# Editing a minibinder against a MarR family regulator

The starting design is a 68-residue minibinder that lays helices 1 and 3 against a MarR family DNA-binding transcriptional regulator from Mucilaginibacter.

Target sequence: MNVNESISSQLKRIARLYTRRLSVDLTNLKINGYYEVLLTLYDQKEFLTQKKLSMLLHIDKSRMVNIIYYLTQKGYTYVEQNKLDRREHFVFLSNKGEDIIPLIKSAVLKNNLLLRAGITENEFDSFMTVLSMVENNLLTAL

Starting design: QDRYRPANYFIRQMKRLRKEVKSEDMKKKLQQAIEALEAAKKAGDTDEAEKTAQRTMESAFKTLRAEQ

Modelled complex:
Amino acid sequence: MNVNESISSQLKRIARLYTRRLSVDLTNLKINGYYEVLLTLYDQKEFLTQKKLSMLLHIDKSRMVNIIYYLTQKGYTYVEQNKLDRREHFVFLSNKGEDIIPLIKSAVLKNNLLLRAGITENEFDSFMTVLSMVENNLLTAL
Amino acid sequence: QDRYRPANYFIRQMKRLRKEVKSEDMKKKLQQAIEALEAAKKAGDTDEAEKTAQRTMESAFKTLRAEQ
């Protein structure tokens, strides 16, 4: 493989394959691969707006609005006015959204174990270190 | 049911936060806010109790971050 030609292609392909693999286990939930948004809403220790979500996940704001609209139509999220600042709106998990979090976490765990097949612990740690460095280089260049 | 959606959400999340925080003082504050909001639902006027719940949850979030 020509690494210089294919870095962007390979990263995109890995991301698509990862999401497709999770979709096999999560098909009946119809979350359209937006599991990270749901996990972020569940795990964060602050009230979250669509703007904050877009910043945390490095997803542009207009795409985040569409994602939240989709998840809301599926009954997993809803938007509610901030009681202390009426100009601001929070995104919340619904009961249905909270109920599927364990299923999402289980599927992510399973997928991550499959990813490591045939890879030593040292190799995987090195891979994750390099991946983080590449991510930081991109963040710095923005 | 939709009428009390914000109150129901706050009650649910405060119960979860009460289990997660280690601080006994914060657990007590969360329990008081839960009880106040449940009572407000029965009285049919949740506005002030919802504001109190939101402030209490913000404090609980700060407590959780400090405990990590």
């Amino acid at each position: 493989m020509n690494v210089n030609e294919s870095i962007s292609s390979q990263l995109k392909r890995i991301a698509r394959l990862y999401t497709r693999r999770l979709s096999v286990d999560l098909t009946n939930l119809k979350i359209n691969g937006y599991y990270e948004v749901l996990l972020t809403l569940y795990d964060q220790k602050e009230f979250l707006t669509q703007k904050k979500l877009s910043m945390l996940l490095h997803i542009d704001k207009s795409r985040m609005v569409n994602i939240i609209y989709y998840l809301t139509q599926k009954g997993y999220t809803y938007v509610e006015q901030n009681k202390l600042d009426r100009r601001e709106h929070f995104v919340f998990l619904s009961n249905k959204g909270e109920d599927i979090i364990p299923l999402i976490k289980s599927a992510v765990l399973k997928n991550n174990l499959l990813l490591r097949a045939g890879i030593t612990e040292n190799e995987f740690d090195s891979f994750m270190t390099v991946l983080s460095m590449v991510e930081n280089n991109l963040l710095t260049a923005l | 049911q939709d009428r009390y959606r914000p109150a129901n959400y706050f009650i649910r999340q405060m119960k979860r936060l009460r289990k997660e925080v280690k601080s006994e003082d914060m657990k007590k504050k969360l329990q008081q806010a839960i009880e106040a909001l449940e009572a407000a639902k029965k009285a049919g006027d949740t506005d002030e109790a919802e504001k109190t719940a939101q402030r209490t949850m913000e404090s609980a979030f700060k407590t959780l971050r400090a405990e990590q």

On binder helix 1, R5, R12 and E20 form salt bridges with target E80, E98 and K45, respectively. Binder Y9 rests on target F92, and binder R16 hydrogen-bonds to the backbone of target Y42. Helix 3 covers the target loops that carry K45 to F47 and N82 to L84.

All structures and binding effects here come from computation, not from measurement. Each trial edits the best design so far, called the reference, and is compared with it.

## P6L+K22E

Suppose P6L+K22E is introduced: what happens to binding?

Predicted binding increases. Binder P6 lies against target E80, whereas L6 reaches target K83 and F92. Leucine offers more nonpolar surface and generally suits a helix better than proline. Binder position 22, in a loop, has no lasting target contact in either form, so L6 is the likelier contributor, though the trial does not isolate it. Both edits enter the reference.

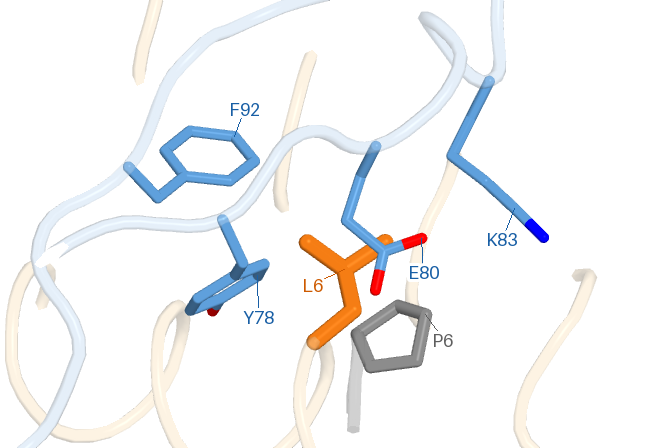
P6L, with the old side chain in gray, the new one in orange, and target Y78, E80, K83 and F92 in blue. Dashes in these pictures mark polar contacts in a single prediction; the description keeps to bonds found in a majority of the models.

## R12I+K51A

What would you expect R12I+K51A to do to binding, if anything?

It is predicted to weaken it. Binder R12 hydrogen-bonds to target N95 and pairs with E98; isoleucine can do neither and only grazes N95. On helix 3, K51 leans on target L84, which the short alanine scarcely reaches. Binder R16 also loses its bond to the target Y42 backbone. Either edit could be responsible, and neither is kept.

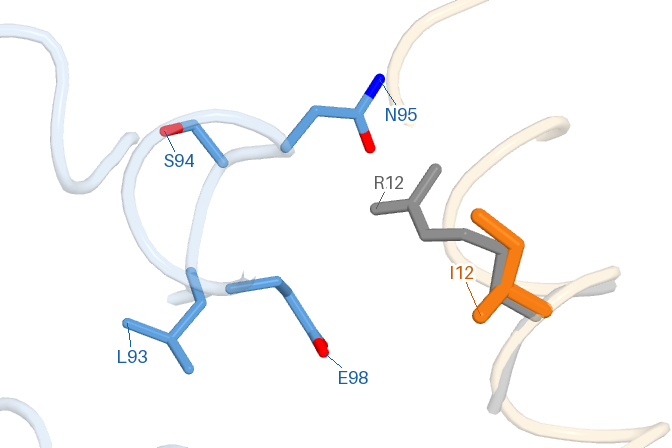
R12I beside target L93, S94, N95 and E98.

## Q54M+R65G

Weaker or stronger: the binder with Q54M+R65G?

Stronger, by prediction. On helix 3, Q54 hydrogen-bonds to target N82 and the K83 backbone. M54 gives up those bonds, keeps contact with target F47 and L84, and also nestles against K83 and F90. A flexible, nonpolar side chain plausibly suits this largely hydrophobic patch. R65G removes a hydrogen bond to the target K45 backbone, but its separate effect is unknown. Both edits are carried forward.

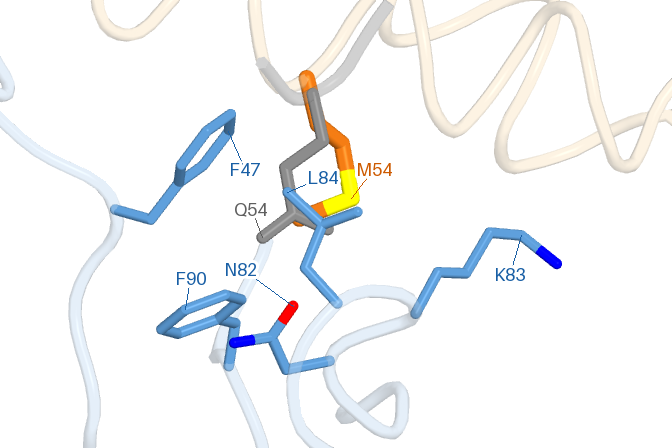
Q54M among target F47, N82, K83, L84 and F90.

## Y9Q+R16F

Does Y9Q+R16F change how well the binder holds the target?

Yes, predicted binding falls sharply. In the reference, binder Y9 touches target F92 and hydrogen-bonds to Q44, while binder R16 bonds to the target Y42 backbone. The variant cannot be placed reliably, so its contacts are unknown. Glutamine lacks the aromatic ring and phenylalanine lacks a side-chain hydrogen-bond donor, and either deficit could matter. The reference stands.

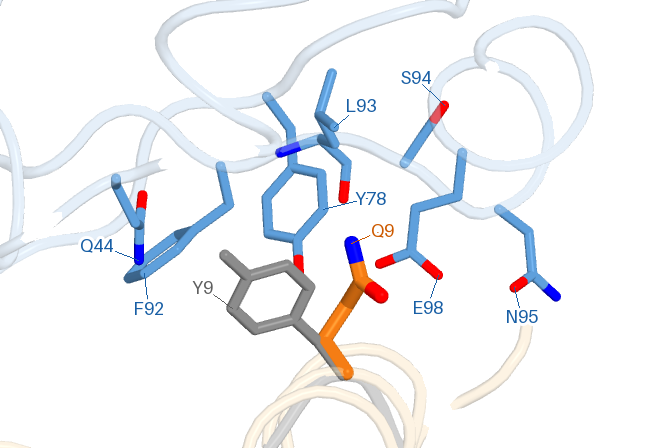
Y9Q, with the variant laid onto the earlier design's pose, near target Q44, Y78 and F92.

## R5N+R12K

If R5N+R12K goes in, what happens to binding?

Predicted binding decreases greatly. Binder N5 still touches target Y78, but it is short and neutral, and the salt bridge to E80 disappears. Binder K12 keeps the bridge to target E98 without the hydrogen bond to N95. These lost polar contacts along helix 1 may explain the drop. Both edits are discarded.

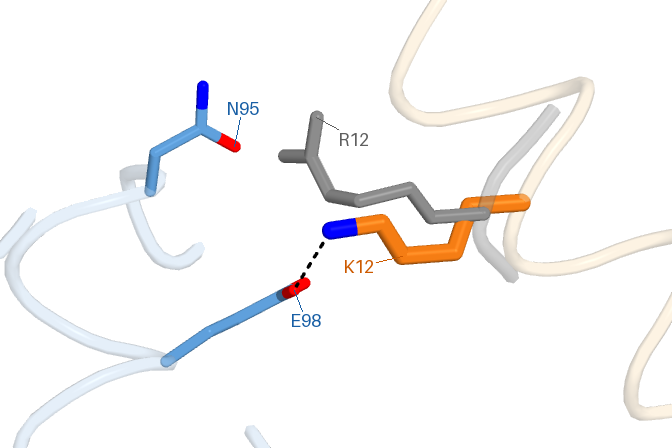
R12K beside target N95 and E98.

## R16K+K51L

What effect, if any, would you expect from R16K+K51L?

Much weaker predicted binding. Binder K16 preserves the bond to the target Y42 backbone but no longer lies against that residue, perhaps because lysine lacks arginine's broad, flat tip. Binder L51 keeps the contacts with target K83 and L84, yet nearby, binder M54 loses target K83 and binder R55 loses target L84. The cost could arise on either helix, and the reference is unchanged.

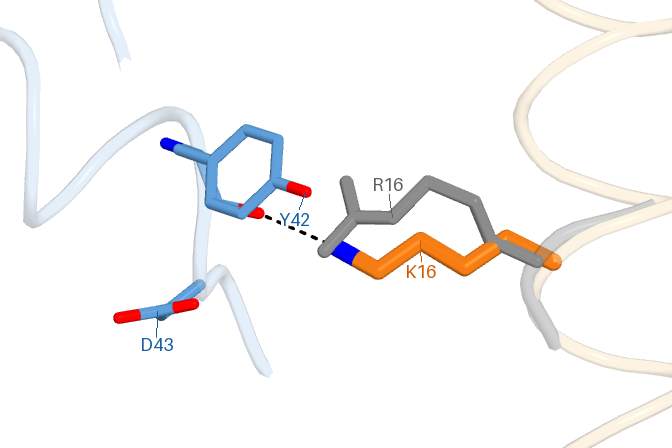
R16K beside target Y42 and D43.

## R5M+R12K

Is binding weaker or stronger with R5M+R12K?

Far weaker, as modelled. Binder M5 stays on target Y78 but cannot pair with E80. This time binder K12 holds both the hydrogen bond to target N95 and the bridge to E98. Binder L6 gains target Y78, while binder F10 loses target F47. As with R5N+R12K, the missing E80 bridge is a plausible cause, but R12K is in both variants and cannot be cleared. Neither edit is kept.

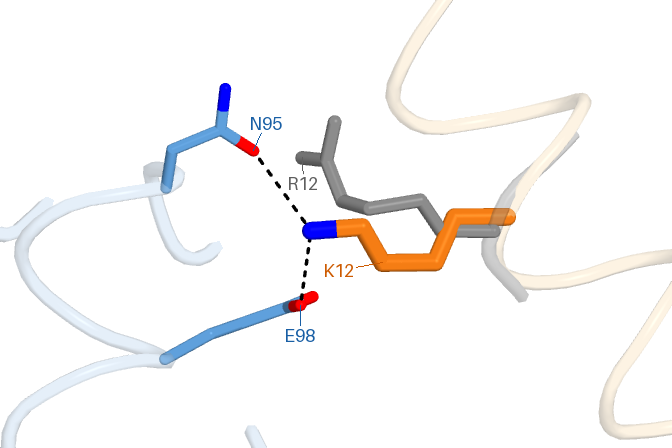
R12K with target N95 and E98.

## L6I+Y9D

Does L6I+Y9D bring a cost or a gain in binding?

A large predicted cost, with no dependable placement on the target. Binder L6 and Y9 both touch target F92 in the reference. Aspartate would replace an aromatic ring with a small charged group there, and isoleucine branches closer to the backbone than leucine, so both may spoil the fit. The reference stays.

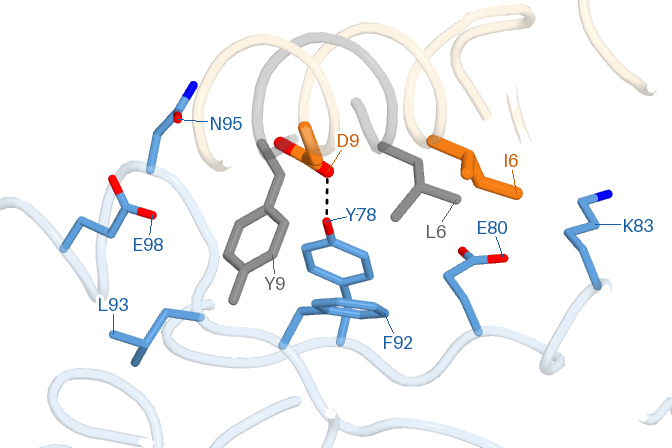
L6I+Y9D near target Y78, E80, K83, F92 and E98.

## R5K+R16Q

What happens to binding once R5K+R16Q is introduced?

Computed binding drops steeply, and where the variant sits is uncertain. Binder R5 normally spans target Y78 and E80, and binder R16 engages target Y42. Lysine keeps the charge and glutamine can still hydrogen-bond, so arginine's reach and shape may matter at one or both sites. The edits are dropped.

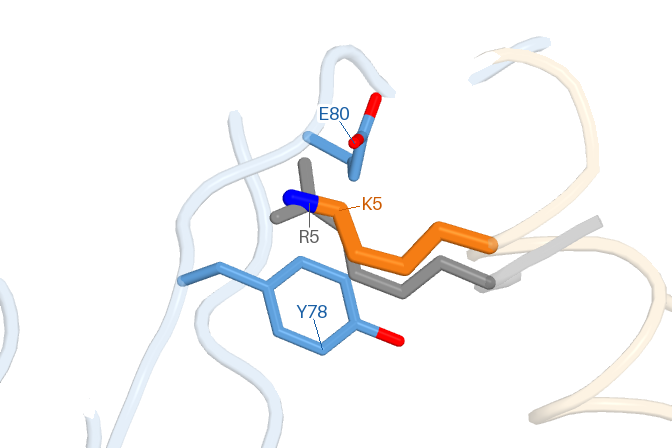
R5K beside target Y78 and E80.

## R5Y+F10R

How would you expect R5Y+F10R to affect binding, if at all?

It is predicted to weaken it greatly. No trustworthy bound arrangement emerges, leaving only the old contacts to reason from. Tyrosine cannot reproduce the salt bridge to target E80, and F10R would put a charge where the binder meets the rings of target F47 and F92. Neither edit goes forward.

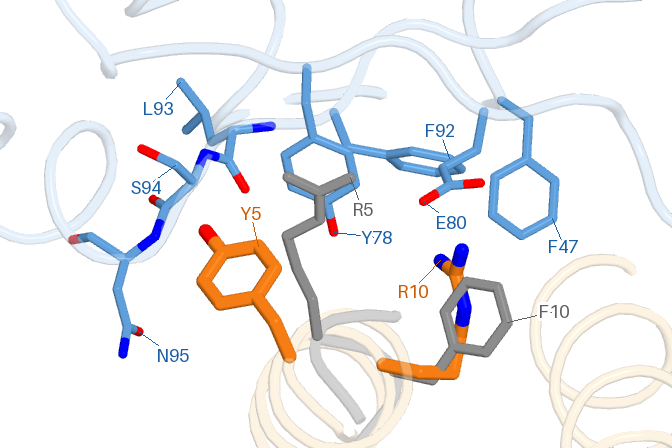
R5Y+F10R, with the variant laid onto the earlier design's pose, near target F47, Y78, E80 and F92.

## R12K+R16E

Weaker or stronger: the design carrying R12K+R16E?

Much weaker in the prediction, with its position on the target unresolved. Glutamate reverses the charge at binder position 16 and cannot donate the hydrogen bond to the target Y42 backbone. Lysine at binder position 12 can pair with target E98, as earlier trials show, which casts more suspicion on R16E without proving the case. The reference holds.

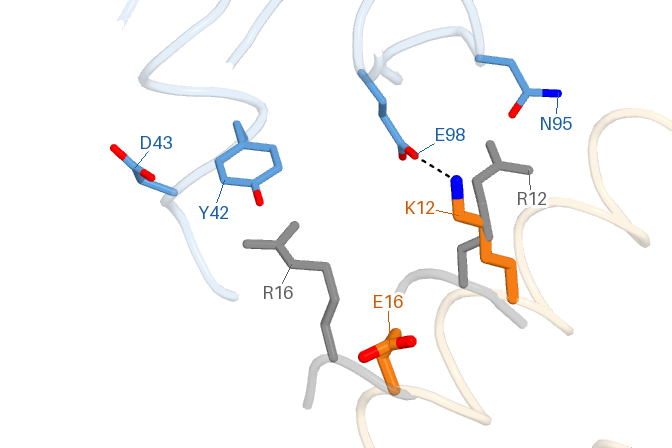
R12K+R16E with target Y42, D43, N95 and E98.

## R16N+F61M

Does R16N+F61M make any difference to binding?

Yes, much predicted binding is lost. Binder N16, probably too short to reach target Y42, makes no persistent contact. On helix 3, F61 covers target Q44, K45, E46 and F47, and methionine keeps all but Q44. Binder F10 also parts from target F47. The larger change in contacts is at position 16, though both edits may contribute. Both are set aside.

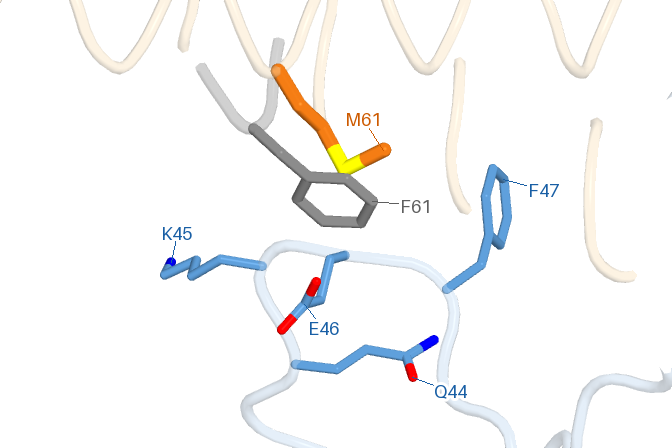
F61M against target Q44, K45, E46 and F47.

## E50I+F61L

Suppose the binder takes E50I+F61L: what happens to binding?

Predicted binding decreases sharply, and the modelled complex is too uncertain to show new contacts. Isoleucine cannot form the salt bridge that binder E50 makes with target K83. Leucine may also cover the target's Q44 to F47 stretch less well than a flat ring does. The reference is retained.

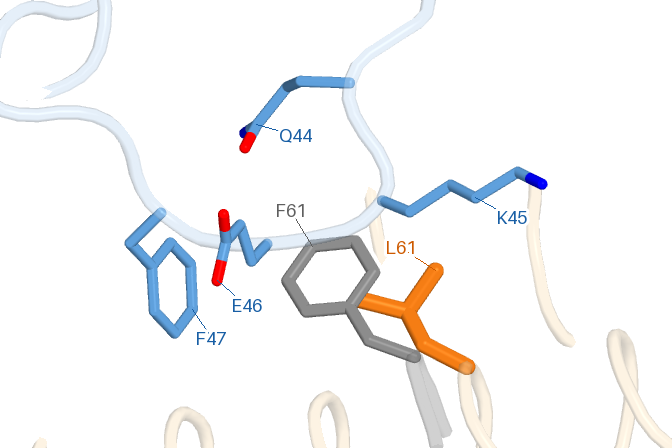
F61L near target Q44, K45, E46 and F47.

## M57A+F61Y

What should M57A+F61Y do to binding strength, if anything?

Weaken it greatly, according to the prediction. The edited residues' contacts do not readily explain this: binder A57 still touches target F47, and binder Y61 keeps the ring's contacts while adding a hydrogen bond to target Q44. Alanine presumably buries less of F47, however. Elsewhere, binder F10 loses target F92, and binder Q13 loses its bond to target E98. Neither edit is adopted.

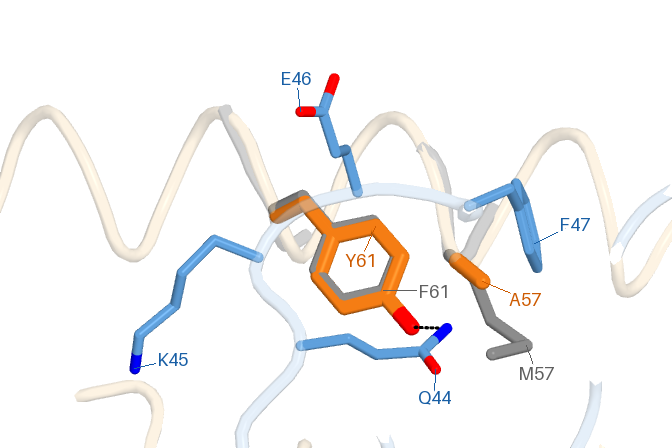
M57A+F61Y beside target Q44, K45, E46 and F47.

## Y9V+K51T

Does Y9V+K51T make binding weaker or stronger?

Far weaker, as computed. Binder V9 touches target Y78 instead of F92 and Q44, and binder T51 only brushes target K83 and L84. Binder F10 loses target F47, and binder Q13 switches from target E98 to Q44. Binder R12 gains a bond to the target N95 backbone and a bridge to D99, which apparently do not make up for the lost packing. The reference remains.

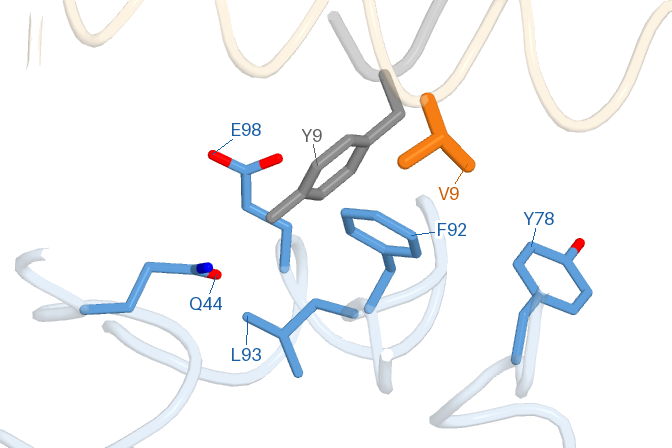
Y9V among target Q44, Y78, F92, L93 and E98.

## K19P+E58L

Is there a cost or a gain in binding with K19P+E58L?

A predicted gain. On helix 3, E58 and L58 both lie against target F47, but leucine is probably the better neighbour for a nonpolar ring. Binder position 19 has no lasting target contact before or after, although proline could reshape that part of helix 1. Nearby, binder L17 now meets target K45, and binder R16 adds a hydrogen bond to target Y42 while approaching the like charge of K45. Binder Y9 and F61 lose target Q44, and binder F10 loses target F92. The credit cannot be divided between the edits, and both are kept.

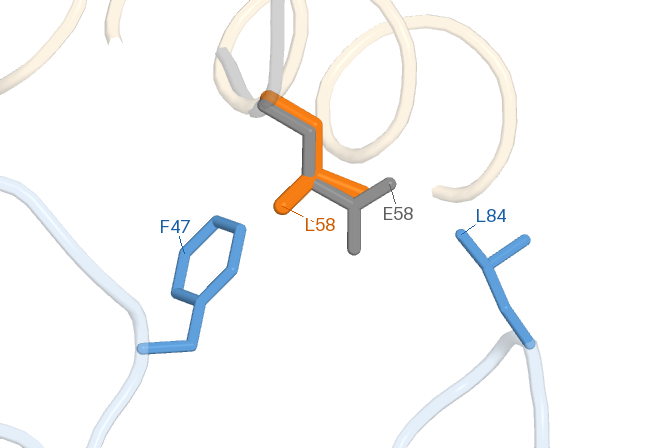
E58L beside target F47 and L84.

## P6L+K19P+K22E+Q54M+E58L+R65G

This combination is the best design overall. It is predicted to bind far better than the start, and its interface is modelled with confidence.

Final design: QDRYRLANYFIRQMKRLRPEVESEDMKKKLQQAIEALEAAKKAGDTDEAEKTAMRTMLSAFKTLGAEQ

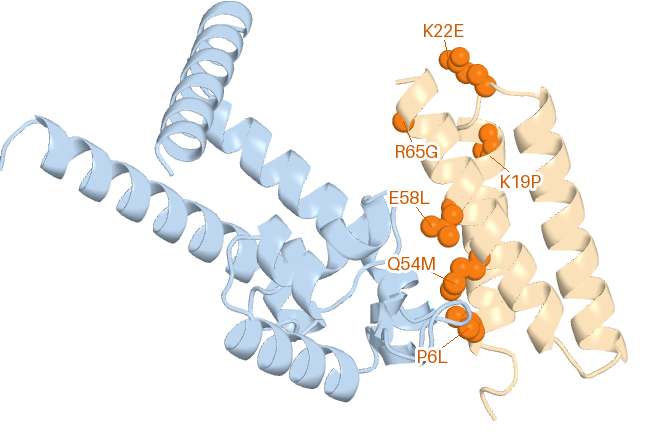
The whole final complex, with the target in pale blue, the binder in pale orange and the side chains that differ from the start as orange spheres.

## What this target wants from a binder

The predictions favor a nonpolar cover over target F47, supplied by binder F10, M54, M57, L58 and F61, with M54 extending to target L84 and F90. They also favor leucine at binder position 6 and an aromatic ring at 9, both against target F92. Every improving pair places leucine or methionine against this surface.

Around that core, they favor long, charged side chains. Binder R5 serves target Y78 and E80, binder R12 serves target N95 and E98, and binder R16 serves target Y42. Acidic binder D47 and E50 pair with target K83, and binder K51 lies along target K83 and L84.

They disfavor replacing those arginines, even with lysine, shrinking binder positions 9, 51 or 57, putting charge at 9 or 10, removing it at 50, and exchanging F61. Because every trial changes a pair of residues, each of these single-position preferences remains an inference.